# Mutating a helical minibinder against GrdX

The target, GrdX protein from Clostridiaceae (possibly a single domain of it): MVVTNNPMVKKELEGSLIPLLWVEGDYEAVLRKVRDLVHTGHQIISHPLVGSIKPYETPYRTVVISDWADSLHMTSLQTLEQVFSLLNSFKGKDGKLNSLRTYRDEDLPDLQLIDLDLIKPVMDRGSKEKQDEIRE

The starting design, a 73-residue minibinder: SSIERYFREQLKEQMPYIKTRFLILRRQGDDFEEVAEYAFQIFLLVHGLPNVSPAEREELRKIYVSEVRKALQ

Here is the predicted structure of the unmutated complex.
Amino acid sequence: MVVTNNPMVKKELEGSLIPLLWVEGDYEAVLRKVRDLVHTGHQIISHPLVGSIKPYETPYRTVVISDWADSLHMTSLQTLEQVFSLLNSFKGKDGKLNSLRTYRDEDLPDLQLIDLDLIKPVMDRGSKEKQDEIRE
Amino acid sequence: SSIERYFREQLKEQMPYIKTRFLILRRQGDDFEEVAEYAFQIFLLVHGLPNVSPAEREELRKIYVSEVRKALQ
Repeated sequence: MVVTNNPMVKKELEGSLIPLLWVEGDYEAVLRKVRDLVHTGHQIISHPLVGSIKPYETPYRTVVISDWADSLHMTSLQTLEQVFSLLNSFKGKDGKLNSLRTYRDEDLPDLQLIDLDLIKPVMDRGSKEKQDEIRE
Repeated sequence: SSIERYFREQLKEQMPYIKTRFLILRRQGDDFEEVAEYAFQIFLLVHGLPNVSPAEREELRKIYVSEVRKALQ
């Protein structure tokens, strides 16, 4: 299952059997949705911060999680704890996190493409069949 | 050395994405040294190295900064 706010990812998966969960919101909204799903028993397949170099350097985020939910996955819970601890460390009283970074319109397609290219090799890894194949 | 080898392999694999994001941030006026500190911290977290010793962390940081600078030349 691909959790994303990136319109280029959404377009890439049109007509695909890969489940898409569209998130209306910012970079952090995608990560909060992933956290909620992990707490229902989904597993993280792609690290939520893969390819990041500075918090909020991009408005786009895409995360691959398992299509199924099972018992709580401790590694995924620990990953999310570390992710949000890091993001919260950048939420100073100076409002840095709440200061919307101004993105140039001409950069938005490149930021969408980087996000898509990072996740494209693993977008199909959330299925039960694919996970069973990788295990062996 | 096995930690250093793993780190270098992951850094090489991710370098195309790292380079492009650094170039975009540079066009937006972001400072390389400041961004590199955040990027290194995140890279350690993403690649499962958050608990390396302080001495090893400093060695890996030097590698990270050096390799990124080379890619941006």

The binder's first two helices lay across a target loop running from His47 to Glu57. On one side, helix 1 reached the target's Arg101, Arg104 and a helix bearing Asp107, Leu111 and Ile114. On the other, helix 2 met the target's Gln82, Leu86 and Phe90. All structures and binding effects here were evaluated in silico, not measured.

Each trial mutated the incumbent, the best design so far, and was judged against it.

## Trial 1: L25A

Under L25A, predicted binding to the target was essentially unaffected. Leu25, in binder helix 1, had rested against the target's Ile53 and Glu57. Alanine only grazed Ile53, and the binder's Ile18 also lost touch with that residue. The leucine's bulk apparently contributed little, but with nothing gained, the starting design stayed the incumbent.

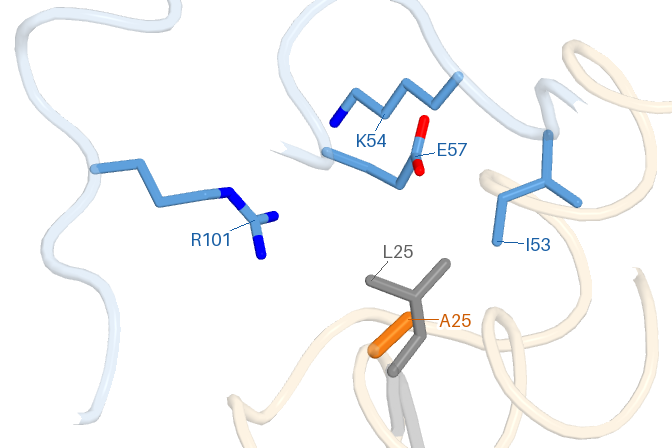
L25A, with the old side chain in gray, the new one in orange, and target residues Ile53, Lys54, Glu57 and Arg101 in blue. Throughout, dashed lines are the polar contacts of just the one model drawn; the text follows the consensus of the predictions, so the two can differ.

## Trial 2: R27H/A39R

R27H/A39R likely made the design a far looser binder than the incumbent. In helix 1, Arg27 had formed salt bridges with the target's Asp107 and Asp110. In helix 2, Ala39 had sat against target Ile53, their backbones hydrogen-bonded. The variant could not be placed reliably, so its contacts are unknown. Lost charge pairing and crowding by the new arginine were both plausible causes. The pair was dropped.

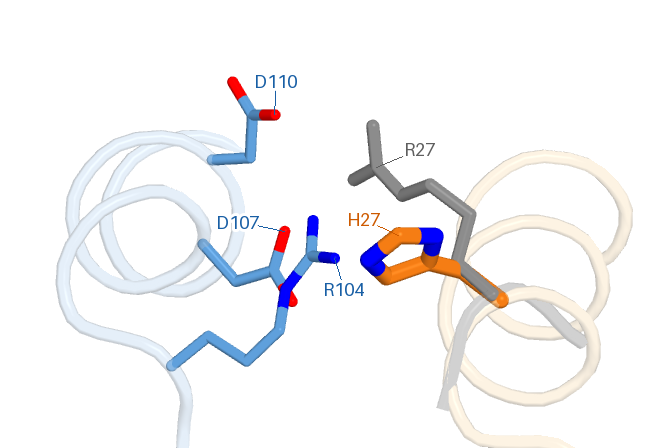
R27H near target Arg104, Asp107 and Asp110, with the variant laid onto the earlier design's pose.

## Trial 3: Y38E

With Y38E in place, the target was predicted to be engaged less well. Tyr38, in binder helix 2, had leaned on the target's Lys54 and Phe90. Glutamate still touched both and added a salt bridge to Lys54, while the binder's Val35 and Ile42 lost contact with target Ile53 and Ser52, respectively. A charge pair was probably poor compensation for a broad ring beside Phe90. Tyrosine stayed.

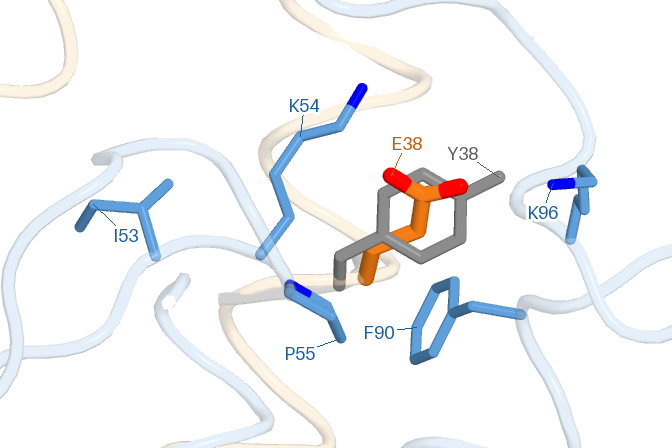
Y38E among target Ile53, Lys54, Pro55, Phe90 and Lys96.

## Trial 4: V35I/L45K

V35I/L45K yielded a binder expected to grip the target less firmly. Both positions lay in helix 2, where Val35 had touched target Ile53 and Leu45 had covered target Gln82 and Leu86. The modelled pose was too uncertain to interpret. Lysine may have suited the nonpolar Leu86 poorly, or isoleucine may have crowded the loop. Neither mutation was kept.

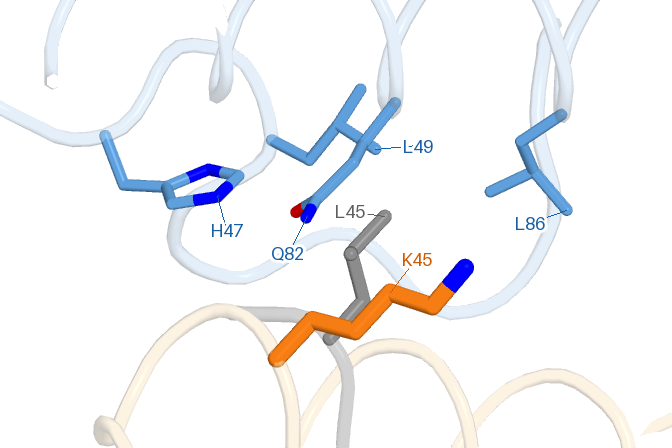
L45K beside target His47, Leu49, Gln82 and Leu86.

## Trial 5: I24L/V46L

I24L/V46L left the binder's predicted hold on the target looser. Ile24, in helix 1, had fitted against target Asp107 and Leu111, whereas leucine merely brushed those residues and Ile114. In helix 2, Leu46 retained valine's contacts with target His47, Leu49 and Val50. Elsewhere, binder Tyr17 parted from target Asp117, and binder Val35 from target Ile53. The thinner packing at position 24 was suggestive, though either mutation could have contributed. Both were discarded.

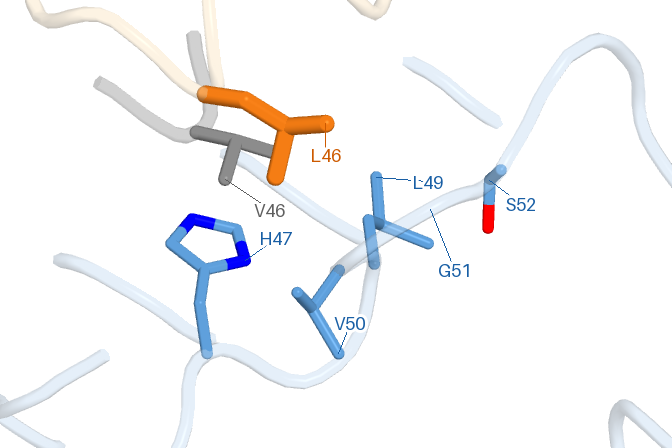
V46L against target His47, Leu49, Val50, Gly51 and Ser52.

## Trial 6: I24V

The I24V variant's computed affinity for the target decreased. Valine, one carbon shorter than isoleucine, hardly reached the target's Asp107 and Leu111. Together with the light contact made by leucine, this suggested that the spot called for both isoleucine's length and its branching pattern. Ile24 remained.

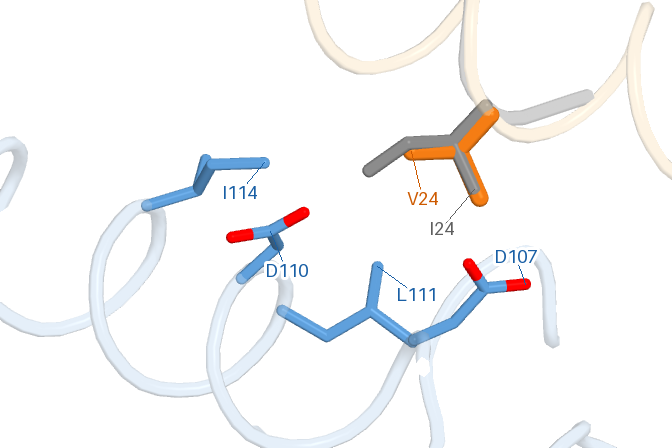
I24V facing target Asp107, Asp110, Leu111 and Ile114.

## Trial 7: R21L

Under R21L, predicted binding was far better. Arg21, in binder helix 1, had lain between the target's Ile53 and Ile114, hydrogen-bonding to the Gly51 backbone and pairing with Glu57, but also approaching the positively charged Arg61. Leucine gave up those polar interactions and nestled against Ile53, Glu57 and Ile114.

The gain came even though binder Gln28 lost its hydrogen bond to target Asp107, and binder Ile42 its contacts with target Lys54 and Pro55. Arginine's bonds probably did not repay the cost of burying a charge between nonpolar residues and near another arginine. The R21L variant became the incumbent.

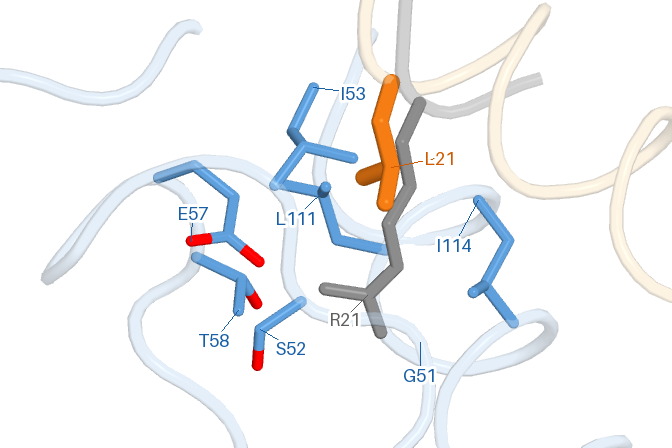
R21L amid target Gly51, Ile53, Glu57, Leu111 and Ile114.

## Trial 8: L21R/L25R

L21R/L25R likely made the binder much looser than the incumbent. The restored Arg21 again bonded to the target's Gly51 backbone and neared its Arg61, this time without the Glu57 salt bridge. Arg25 touched only Glu57, where leucine had by now also met Ile53 and Lys54. Binder Gln28 regained target Asp107, but both it and Asp30 lost their bonds to target Arg101.

Given the previous trial, removing Leu21 probably explained much of the decline, while the share due to Arg25 was unresolved. Both leucines stayed.

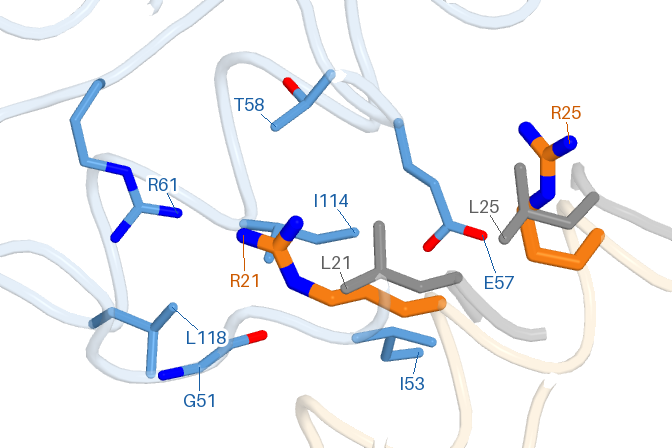
L21R/L25R near target Gly51, Ile53, Glu57, Arg61 and Ile114.

## Trial 9: L21F

With L21F in place, the modelled binder engaged the target less well than the incumbent did. Phenylalanine kept leucine's contacts with target Ile53, Glu57 and Ile114 and added Thr58 and Leu111. Those extra contacts did not explain the decline, though a rigid ring may have fitted the space less comfortably than leucine. Leu21 was retained.

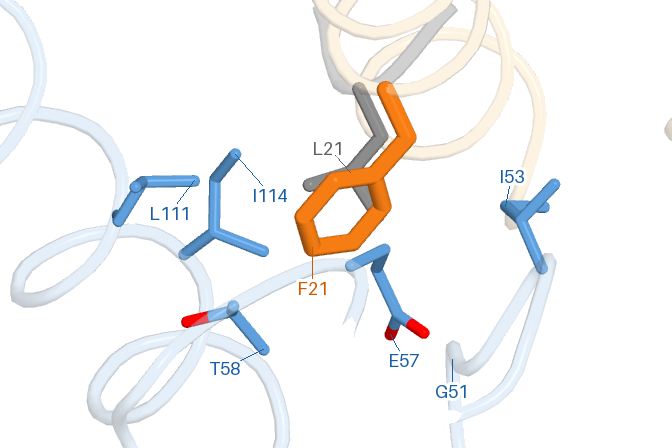
L21F surrounded by target Ile53, Glu57, Thr58, Leu111 and Ile114.

## Trial 10: V35T/S66A

V35T/S66A yielded a binder predicted to grip the target more firmly. Threonine, shaped like valine but bearing a hydroxyl, preserved helix 2's contact with target Ile53 and also touched and hydrogen-bonded to Lys54. Binder Glu34 gained a salt bridge to that lysine, and binder Ile42 recovered target Pro55.

Position 66, in helix 3, had no consistent contact with the target as either residue, though alanine may have stabilized the helix. The mutations were not tested separately, so the credit belonged to the pair, and both were carried forward.

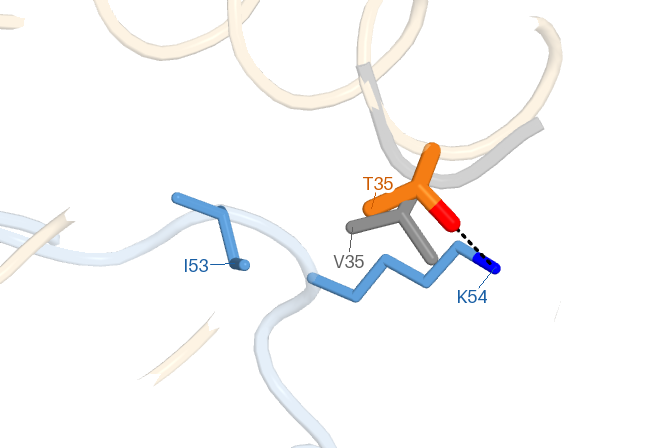
V35T next to target Ile53 and Lys54.

## Trial 11: A39Y

A39Y left the binder's computed hold on the target much looser. Tyrosine pressed against target Ser52 and Ile53, but the backbone hydrogen bond between position 39 and Ile53 disappeared. Binder Ile18 also lost Ile53, and binder Tyr38 lost a contact it had acquired with target Lys93. The ring probably wedged helix 2 away from the loop, which could also fit the earlier result involving arginine here. The mutation was rejected.

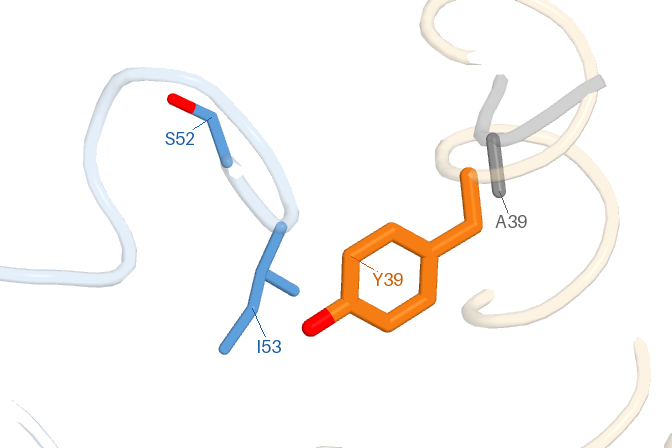
A39Y against target Ser52 and Ile53.

## Trial 12: A39G

The A39G variant's predicted affinity for the target increased. Glycine gave up alanine's packing against target Ile53 but kept the backbone hydrogen bond. Neighboring binder Tyr38 traded target Lys93 for Pro55 and Leu86, while binder Thr35 let go of target Lys54.

Glycine usually destabilizes a helix, but removing the methyl group here may have let the two backbones settle together more comfortably. This variant became the incumbent.

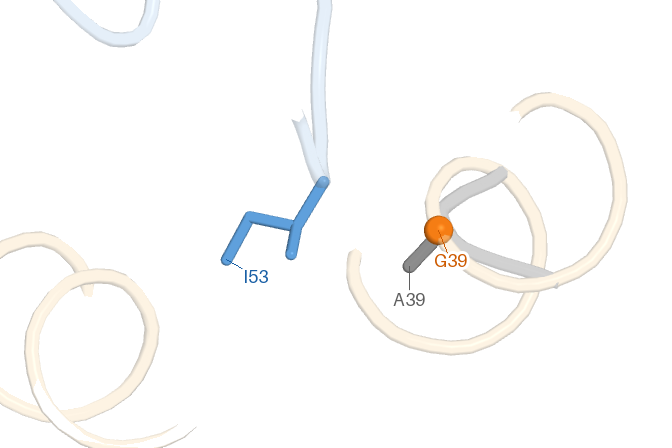
A39G beside target Ile53.

## Trial 13: Y17H

Under Y17H, binding was predicted to be worse. Tyr17, in binder helix 1, had spanned the target's Ile114, Asp117 and Leu118, and histidine no longer reached Asp117. Binder Ile18 and Thr35 also came away from target Ile53, although Thr35 regained its bond to Lys54. The smaller, more polar ring was probably a poorer cover for this largely nonpolar patch. Tyr17 was kept.

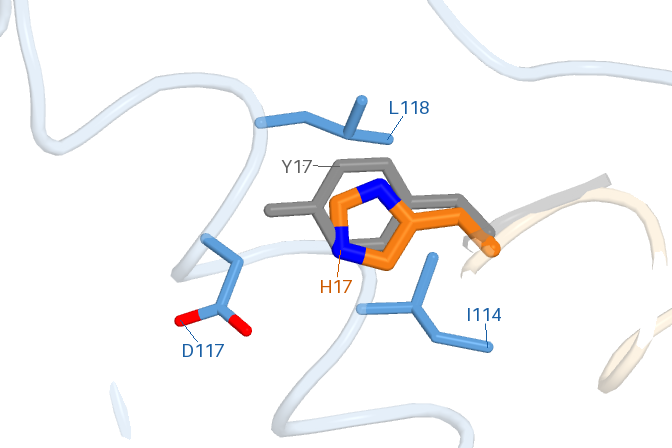
Y17H over target Ile114, Asp117 and Leu118.

## Trial 14: Q28Y

Q28Y likely made the design a looser binder. Gln28, at the end of helix 1, had hydrogen-bonded to target Arg101. Tyrosine instead lay against Arg101 and Arg104 and bonded to both the Arg104 backbone and Asp107, while binder Ile24 lost its contact with Asp107. The added contacts gave no clear reason for the decline, but losing the Arg101 bond or disturbing Ile24 may have outweighed them. Glutamine stayed.

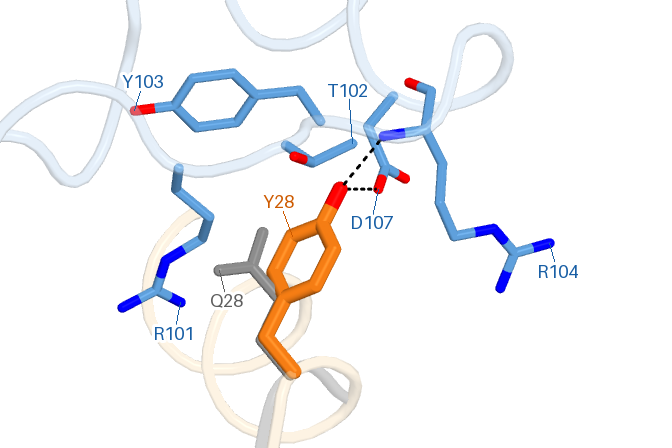
Q28Y alongside target Arg101, Thr102, Tyr103, Arg104 and Asp107.

## Trial 15: D30S

With D30S in place, predicted engagement of the target weakened. Asp30, in the loop between the binder's first two helices, had formed salt bridges with target Lys54 and Arg101. Serine made only glancing contact with Lys54. Binder Thr35 bonded to that lysine again but, along with Ile18, lost target Ile53. A neutral side chain probably could not replace a negative charge between two positive ones. Asp30 remained.

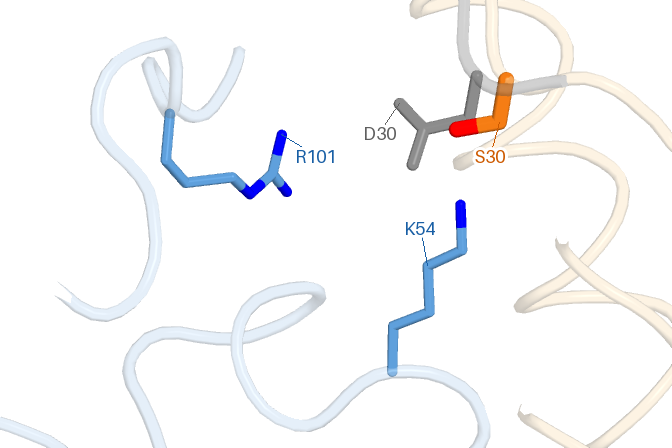
D30S near target Lys54 and Arg101.

## Trial 16: F22H

F22H yielded a binder expected to grip the target about as firmly as the incumbent. In helix 1, histidine lay against target Ile53 just as phenylalanine had, suggesting that this position tolerated a more polar ring. The incumbent was unchanged.

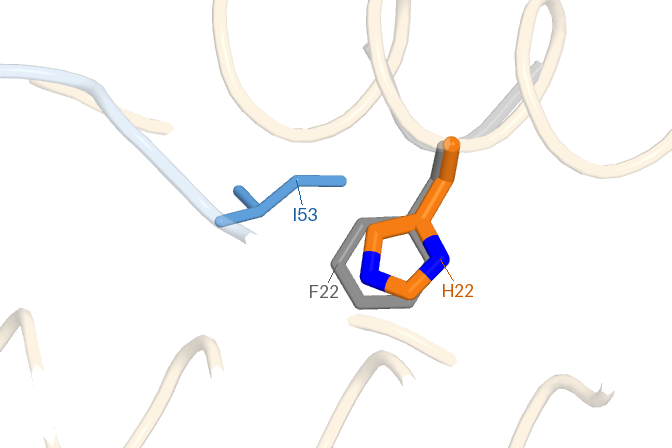
F22H next to target Ile53.

## The resulting design

The best design overall carried R21L/V35T/A39G/S66A. It was predicted to bind far better than the starting design, with a confidently modelled interface.

Its sequence: SSIERYFREQLKEQMPYIKTLFLILRRQGDDFEETAEYGFQIFLLVHGLPNVSPAEREELRKIYVAEVRKALQ

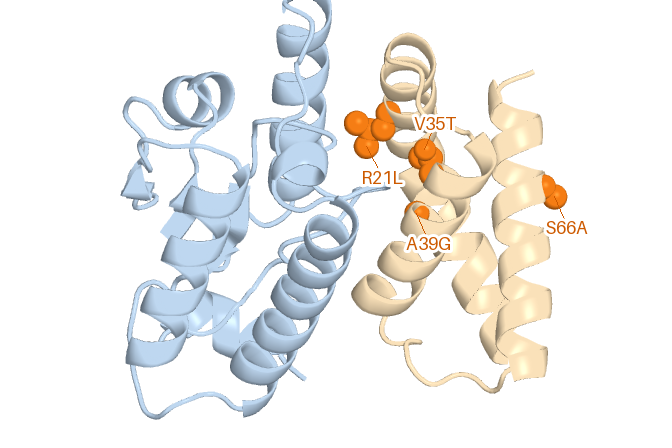
The final complex, with the target in pale blue, the binder in pale orange, and side chains that differ from the start as orange spheres.

## What GrdX wants from a binder

The predictions favored a close, mostly nonpolar fit around the target's Ile53. The clearest preferences were leucine at binder position 21, between target Ile53 and Ile114, and glycine at 39, where the backbones hydrogen-bonded. Binder Ile24 suited target Leu111, while Tyr17 and Tyr38 covered the patches at target Leu118 and Phe90. Binder Ile42, Leu45 and Val46 extended the nonpolar face, though none was tested alone.

Among polar residues, the models favored binder Asp30 between target Lys54 and Arg101, with Gln28 also bonding to Arg101. Thr35 was supported only together with Ala66. Positions 22 and 25 were more forgiving, accepting histidine and alanine, respectively.

The predictions argued against arginine or phenylalanine at binder position 21, bulk at 39, a shorter side chain at 24, swapping the tyrosines for smaller polar residues, and removing the charge at 30. Throughout, a side chain's fit appeared to matter more than how many contacts it made.